# Substitutions in a minibinder against an acylphosphatase

The target was an acylphosphatase from the PVC group of bacteria, possibly one domain of a larger protein. The binder was a 66-residue miniprotein.

Target sequence: MDSHGVTRTVHYSGHVQGVGFRYTSSRIARRFEVAGFVKNLPDGRVLLVAEGDAAEVTRFLTAVNDQLQANIRHADIVEAPAAGEFTHFEIR

Starting binder: QAKRDDYWWVLIYKPEPEGKSPRLIRVRFDTKKEAEAAFAVKKEEEKKNPYMRVKLQAGNPIINFQ

This is the structural model for those sequences.
């Protein structure tokens, strides 16, 4: 995979809402050079979008899984080339 | 670190043909036996689908597309 940046869109399922998921993932994001957002979805999932260098996004998402794996039963991750849409990581 | 307990994961990687987005699906199981059963089902699907690879893994997987 090239290092020209990727956007990864992640849908998390499990006991992921009401457990500090958005706060925790946003705090983790501060340790990495990633931008994007995290939000709760009406169907009970959490949507997380992360944009950055492929290796950096991989390290970020691995850290999120390390911290929150007891809450995550299923993660569905789709990757696309970065479009340069984000300047920082925020909670929506 | 408290997250390194013995969860088992089935990892489903779909590199997809040119022009489609790569996809990685990770499913957590509480026991090895449950994970092995799901893995066996997915391995049969893998035999029939050249754009799908399936792995069984103990502990927290690295989240990458390689």

The site comprised an exposed target strand from Arg73 to Glu79, the neighbouring helical stretch from Thr58 to Asn71, and Arg8 on another strand. The binder's second strand paired with the exposed strand, while its C-terminal loop lay along the helix. Every structure and binding outcome here was computed by a structure prediction model, and none was measured.

## R23F and I63L

Were the binder to take on R23F and I63L, the predicted result would be a large loss of binding. Arg23, on the binder's second strand, had formed a salt bridge with target Asp76, and loop residue Ile63 had rested against target Leu61 and Ile77. The variant could not be placed reliably. Phenylalanine cannot keep the charge pair, but the two substitutions were not separated.

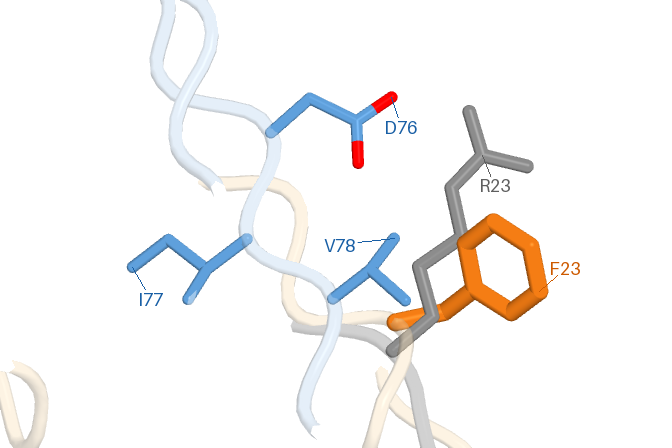
R23F overlaid on the earlier pose near target Asp76, Ile77 and Val78, with the old side chain gray, the new one orange and target residues blue. Here and below, any dashes link polar atoms that lie close in one sampled model; the description keeps to bonds found in a majority of the models.

## I63V

The I63V substitution was predicted to be neutral with respect to affinity. Binder Val63 kept the backbone hydrogen bonds to target Thr58 and Thr62 and the contact with Leu61, but no longer reached Ile77. That reach seemed dispensable here, and the starting design stayed in place.

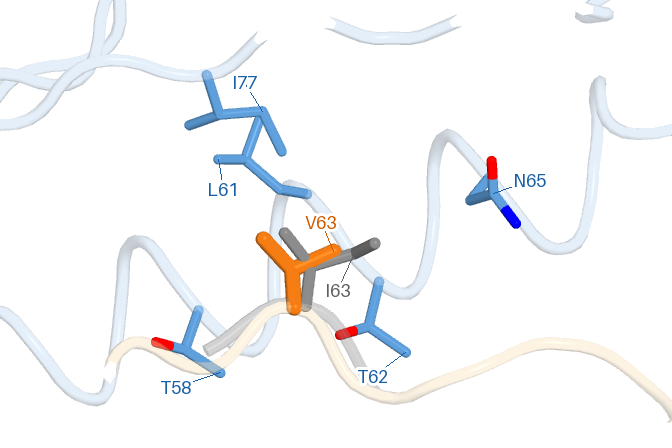
I63V with target Thr58, Leu61, Thr62, Asn65 and Ile77.

## K3V

Against the target, the K3V variant was predicted to perform on par with the starting design. Lys3, in the binder's first helix, had made a backbone hydrogen bond to target Gln69, which valine only grazed. Binder Arg26 meanwhile gained a hydrogen bond to target Asn65, perhaps compensating. K3V was not kept.

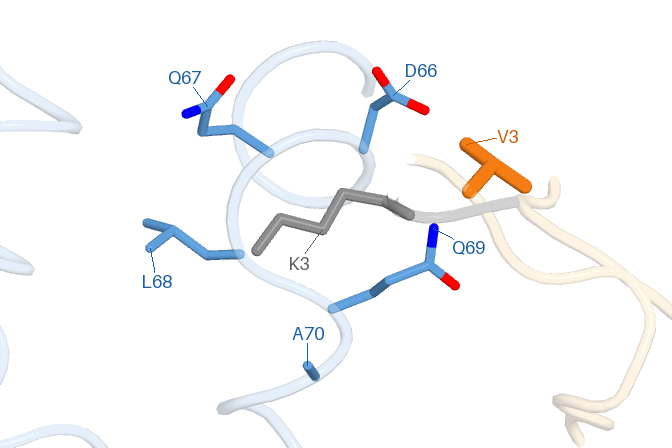
K3V beside target Asp66 through Ala70.

## P22V, N60P, I62E and N64D

With P22V, N60P, I62E and N64D together, predicted binding fell sharply. Binder Pro22 had paired through its backbone with target Glu79, and loop residue Asn60 had hydrogen-bonded to target Asn65 and Asp66. Binder Ile62 and Asn64 had only brushed the target helix. No dependable complex emerged. The new acids may have been unwelcome near an already acidic helix, but no single substitution could be blamed.

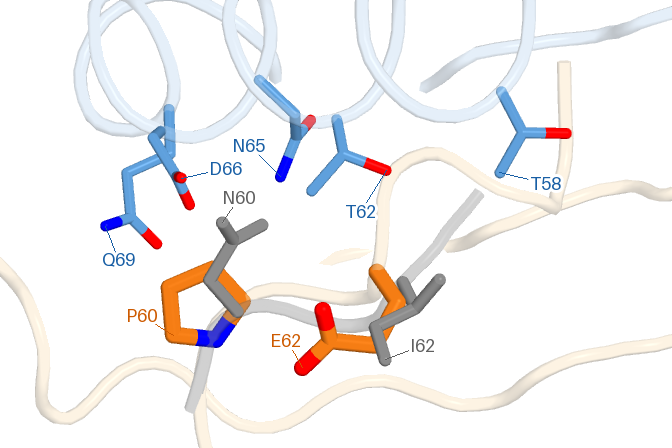
N60P and I62E overlaid on the earlier pose, with target Thr58, Thr62, Asn65, Asp66 and Gln69.

## R28W

Were the binder to take on R28W, the expected result would be a large loss of binding. Arg28, on the binder's second strand, had hydrogen-bonded to the backbone of target Gln69 and Ala70 and paired its own backbone with target Arg73. With tryptophan, the binding mode became uncertain. Arginine probably caps the end of the target helix, a job that appeared to outweigh its proximity to the like-charged Arg73 and that a rigid indole would do poorly.

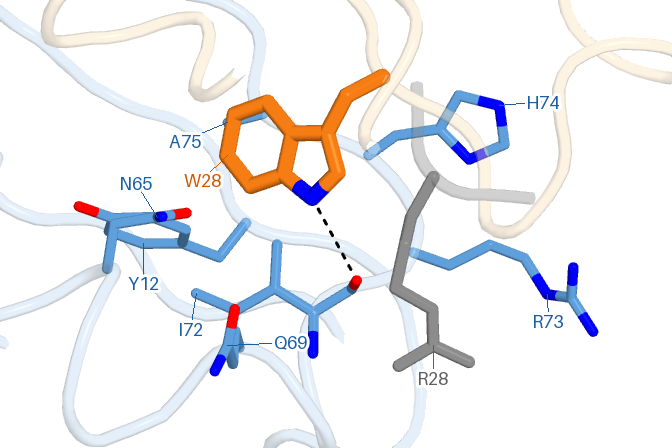
R28W with target Tyr12, Asn65, Gln69 and Ile72 through Ala75.

## R23N, L24H, I25Y and F65R

The combination of R23N, L24H, I25Y and F65R greatly reduced predicted affinity. On the binder's strand, Arg23 had paired with target Asp76, Leu24 had lain against target Ile77, and Ile25 against target His74. Binder Phe65 had covered target Arg8, Ile77 and Glu79. The model found no convincing arrangement, plausibly because the salt bridge and much of the nonpolar cover over Ile77 went at once.

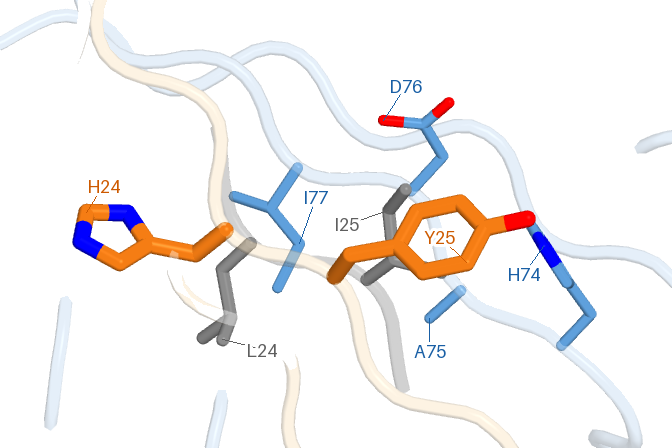
I25Y and L24H overlaid on the earlier pose, with target His74 through Ile77.

## F65E

The F65E variant was predicted to perform worse than the starting design. Where the binder's phenylalanine had lain across target Arg8, Ile77 and Glu79, glutamate found no lasting partner. Binder Trp9 also lost touch with target Asn65, and binder Ile63 lost its bond to target Thr58. The ring seemed to anchor the binder's tail in a way that a possible charge pair with Arg8 could not replace.

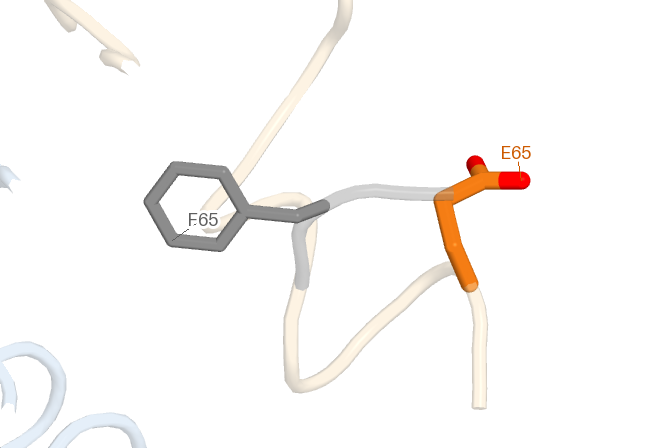
F65E, with the earlier binder overlaid on the new pose and no target residues drawn.

## N60P

After N60P, predicted binding to the target improved. Binder Asn60 had hydrogen-bonded to target Asn65 and Asp66, whereas proline sat against target Gln69. Exposed hydrogen bonds often contribute little because water competes for them, and proline may have stiffened the loop in a useful shape. This became the best design so far, suggesting that N60P alone had not caused the earlier group's setback.

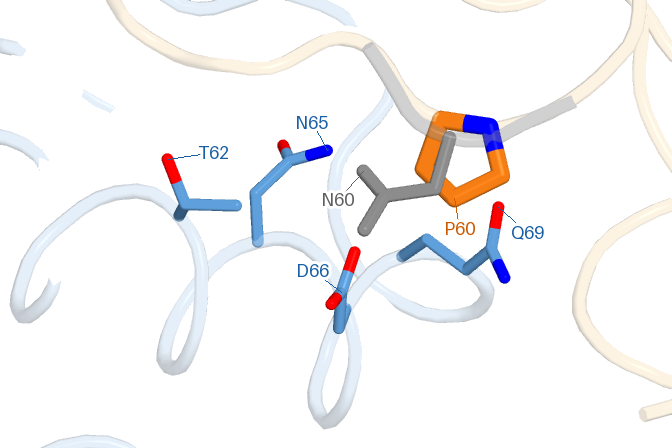
N60P with target Thr62, Asn65, Asp66 and Gln69.

## W9Y, I62R, I63P and F65L

Were this design to take on W9Y, I62R, I63P and F65L, the modelled result would be a large loss of binding. Trp9, on the binder's first strand, had leaned on target Asn65 and Gln69. In the loop, binder Ile62 had been marginal, Ile63 had bonded through its backbone to target Thr58 and Thr62, and Phe65 had covered target Ile77. No reliable complex was obtained. Proline lacks a backbone NH and leucine lacks an aromatic face, so either could have unsettled the loop.

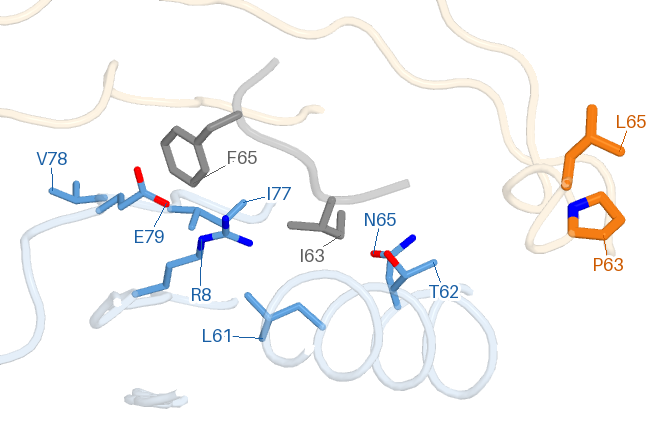
I63P and F65L overlaid on the earlier pose, with target Arg8, Leu61, Thr62, Asn65 and Ile77 through Glu79.

## R26W and F65R

Together, R26W and F65R reduced predicted affinity. Binder Arg26 had offered only backbone pairing with target Ala75, and tryptophan added contact with target Asn65, Ala75 and Ile77. Binder Arg65, however, made no steady contact in place of the phenylalanine, and binder Ile63 lost its backbone bonds to the helix. The resemblance to F65E pointed to the missing ring, although neither substitution was tested alone.

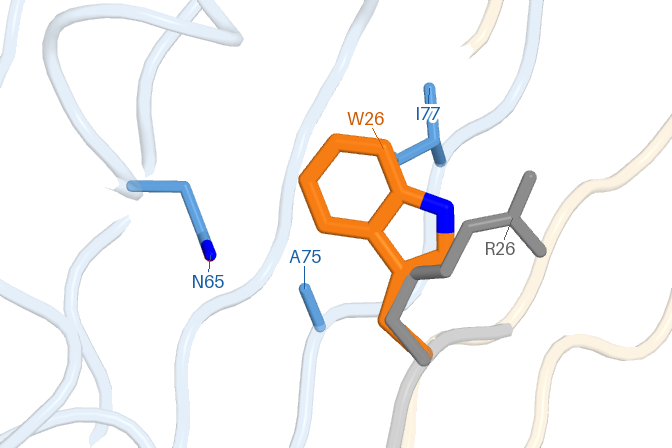
R26W with target Asn65, Ala75 and Ile77.

## I63V with Pro60 in place

This time, the I63V variant was predicted to perform worse than the best design so far. Alongside Pro60, binder Ile63 had touched target Leu61, Thr62 and Asn65. Valine kept the backbone bonds but lay only against Leu61. The previously neutral substitution may have cost more because the loop now sat differently on the helix.

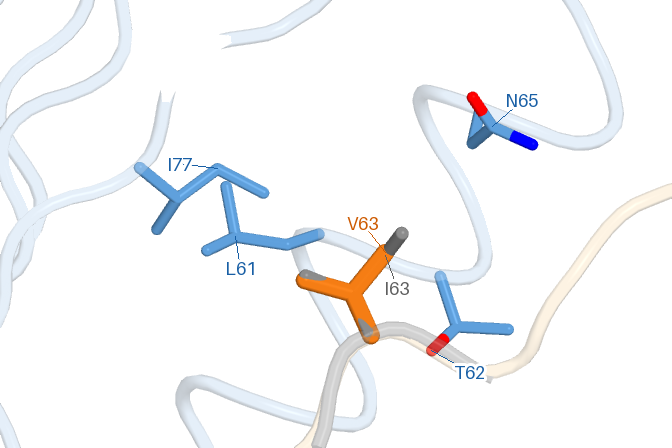
I63V with target Leu61, Thr62, Asn65 and Ile77.

## R26L and I63V

With R26L and I63V combined, predicted binding improved. Binder Leu26 preserved the backbone pairing with target Ala75 and added nonpolar contact with Ala75 and Ile77. Binder Val63 lacked isoleucine's contact with target Asn65, but retained Leu61 and Thr62 and gained a backbone bond to target Arg8. Since I63V alone had been unfavorable, leucine probably supplied the gain, alone or in cooperation with valine. Both were carried forward with Pro60.

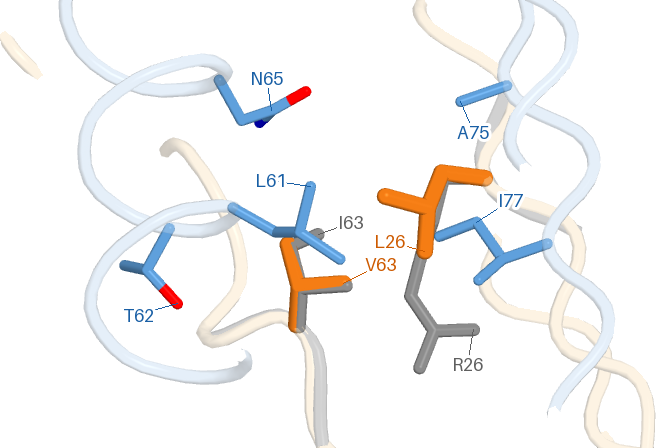
I63V and R26L with target Leu61, Thr62, Asn65, Ala75 and Ile77.

## W9Y, P22V, L26I and V63I

Were the binder to take on W9Y, P22V, L26I and V63I, the predicted result would be no appreciable change in binding. Binder Tyr9 traded contact with target Asn65 for a hydrogen bond to Gln69. Binder Val22 added contact with target Glu79, Ile63 regained target Asn65, and Lys3 formed a salt bridge with target Asp66. Binder Ile26, however, lost leucine's side-chain contact with target Ala75 and Ile77. Gains and losses may have cancelled, and the set was not kept.

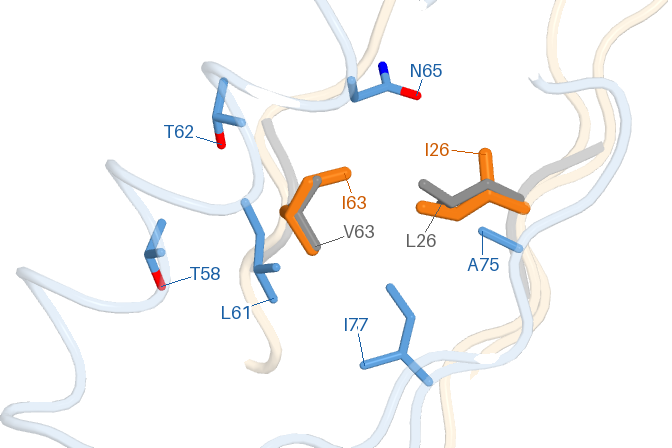
V63I and L26I with target Thr58, Leu61, Thr62, Asn65, Ala75 and Ile77.

## Y7H, R23N, R28N and D30Y

The combination of Y7H, R23N, R28N and D30Y greatly reduced predicted affinity. Binder Tyr7 and Arg28 had engaged target Gln69 and Ala70, while binder Arg23 and Asp30 had formed salt bridges with target Asp76 and Arg73, respectively. The variant had no trustworthy placement. Asparagine was probably too short to cap the helix, consistent with the sensitivity seen for R28W, though the lost charge pairs could also have contributed.

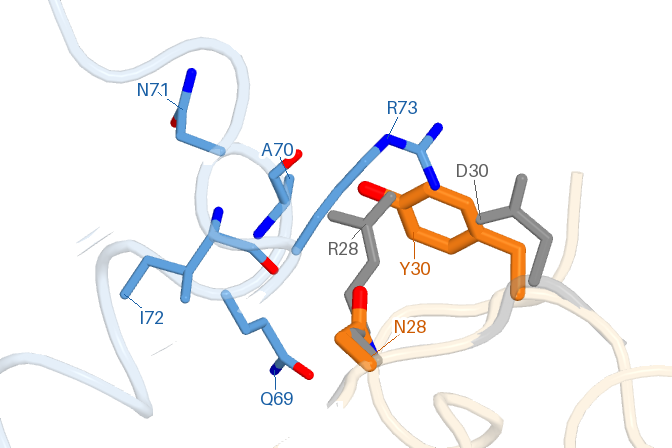
R28N and D30Y overlaid on the earlier pose, with target Gln69 through Arg73.

## V27D

The V27D variant was predicted to perform on par with the best design so far. Val27, on the binder's second strand, had only skimmed target Arg73 and His74. Aspartate hydrogen-bonded to His74, but binder Ile25 lost contact with that same histidine. The exchange appeared even, and it was not adopted at this point.

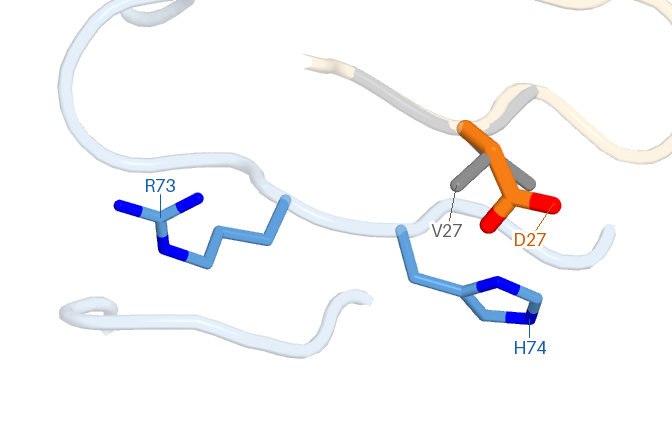
V27D with target Arg73 and His74.

## P15L, E16D, P22V and V27D

After P15L, E16D, P22V and V27D, predicted binding improved. Binder positions 15 and 16, in the first strand and the following loop, had no steady target contact before or after. Binder Val22 kept the backbone pairing with target Glu79, Asp27 bonded to target His74, and Ile25 shifted from His74 to target Asp76. With V27D neutral alone, these contacts did not explain the gain. Replacing the prolines may have regularized the binder's strands. All four substitutions were kept.

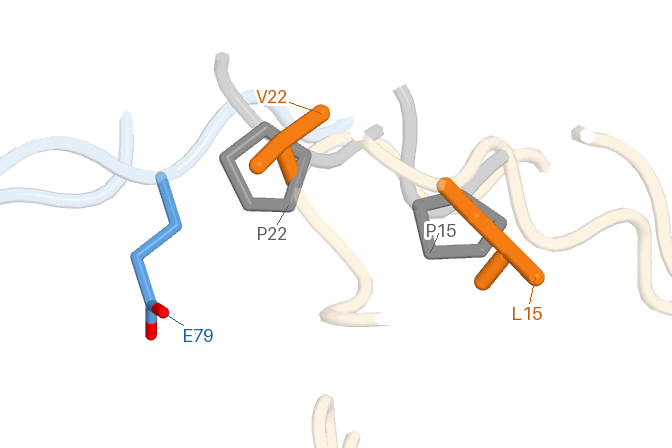
P22V and P15L with target Glu79.

## The resulting design and the target's preferences

That variant was the best overall, carrying P15L, E16D, P22V, R26L, V27D, N60P and I63V. Its interface was modelled with confidence, and its predicted binding was far better than at the start.

Final binder: QAKRDDYWWVLIYKLDPEGKSVRLILDRFDTKKEAEAAFAVKKEEEKKNPYMRVKLQAGPPIVNFQ

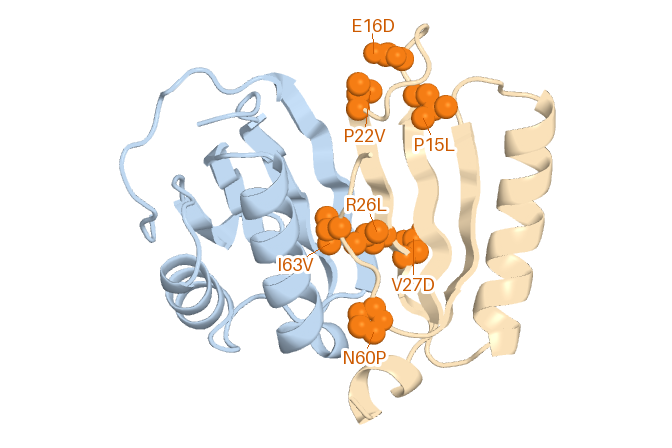
The final complex, with the target pale blue, the binder pale orange and side chains that differ from the start as orange spheres.

The predictions favored a binder strand whose positions 22, 24, 26 and 28 paired with the backbone of target Glu79, Ile77, Ala75 and Arg73. Target Ala75 and Ile77 suited nonpolar cover from binder Leu24 and Leu26. Binder Arg28, at the end of the target helix, had strong support. Binder Arg23, opposite target Asp76, also looked worth keeping, although it was never replaced alone.

Along the helix, the predictions favored proline at binder position 60, near the face where binder Tyr7 and Trp9 met target Gln69. Position 63 suited valine or isoleucine, depending on context, with its backbone free to bond to target Thr58 and Thr62. Phenylalanine was preferred at binder position 65, over target Arg8, Ile77 and Glu79.

The predictions argued against a charged residue at binder position 65, against replacing Arg28, and against changing several established contacts at once. An added hydrogen bond was not enough in itself to improve predicted binding.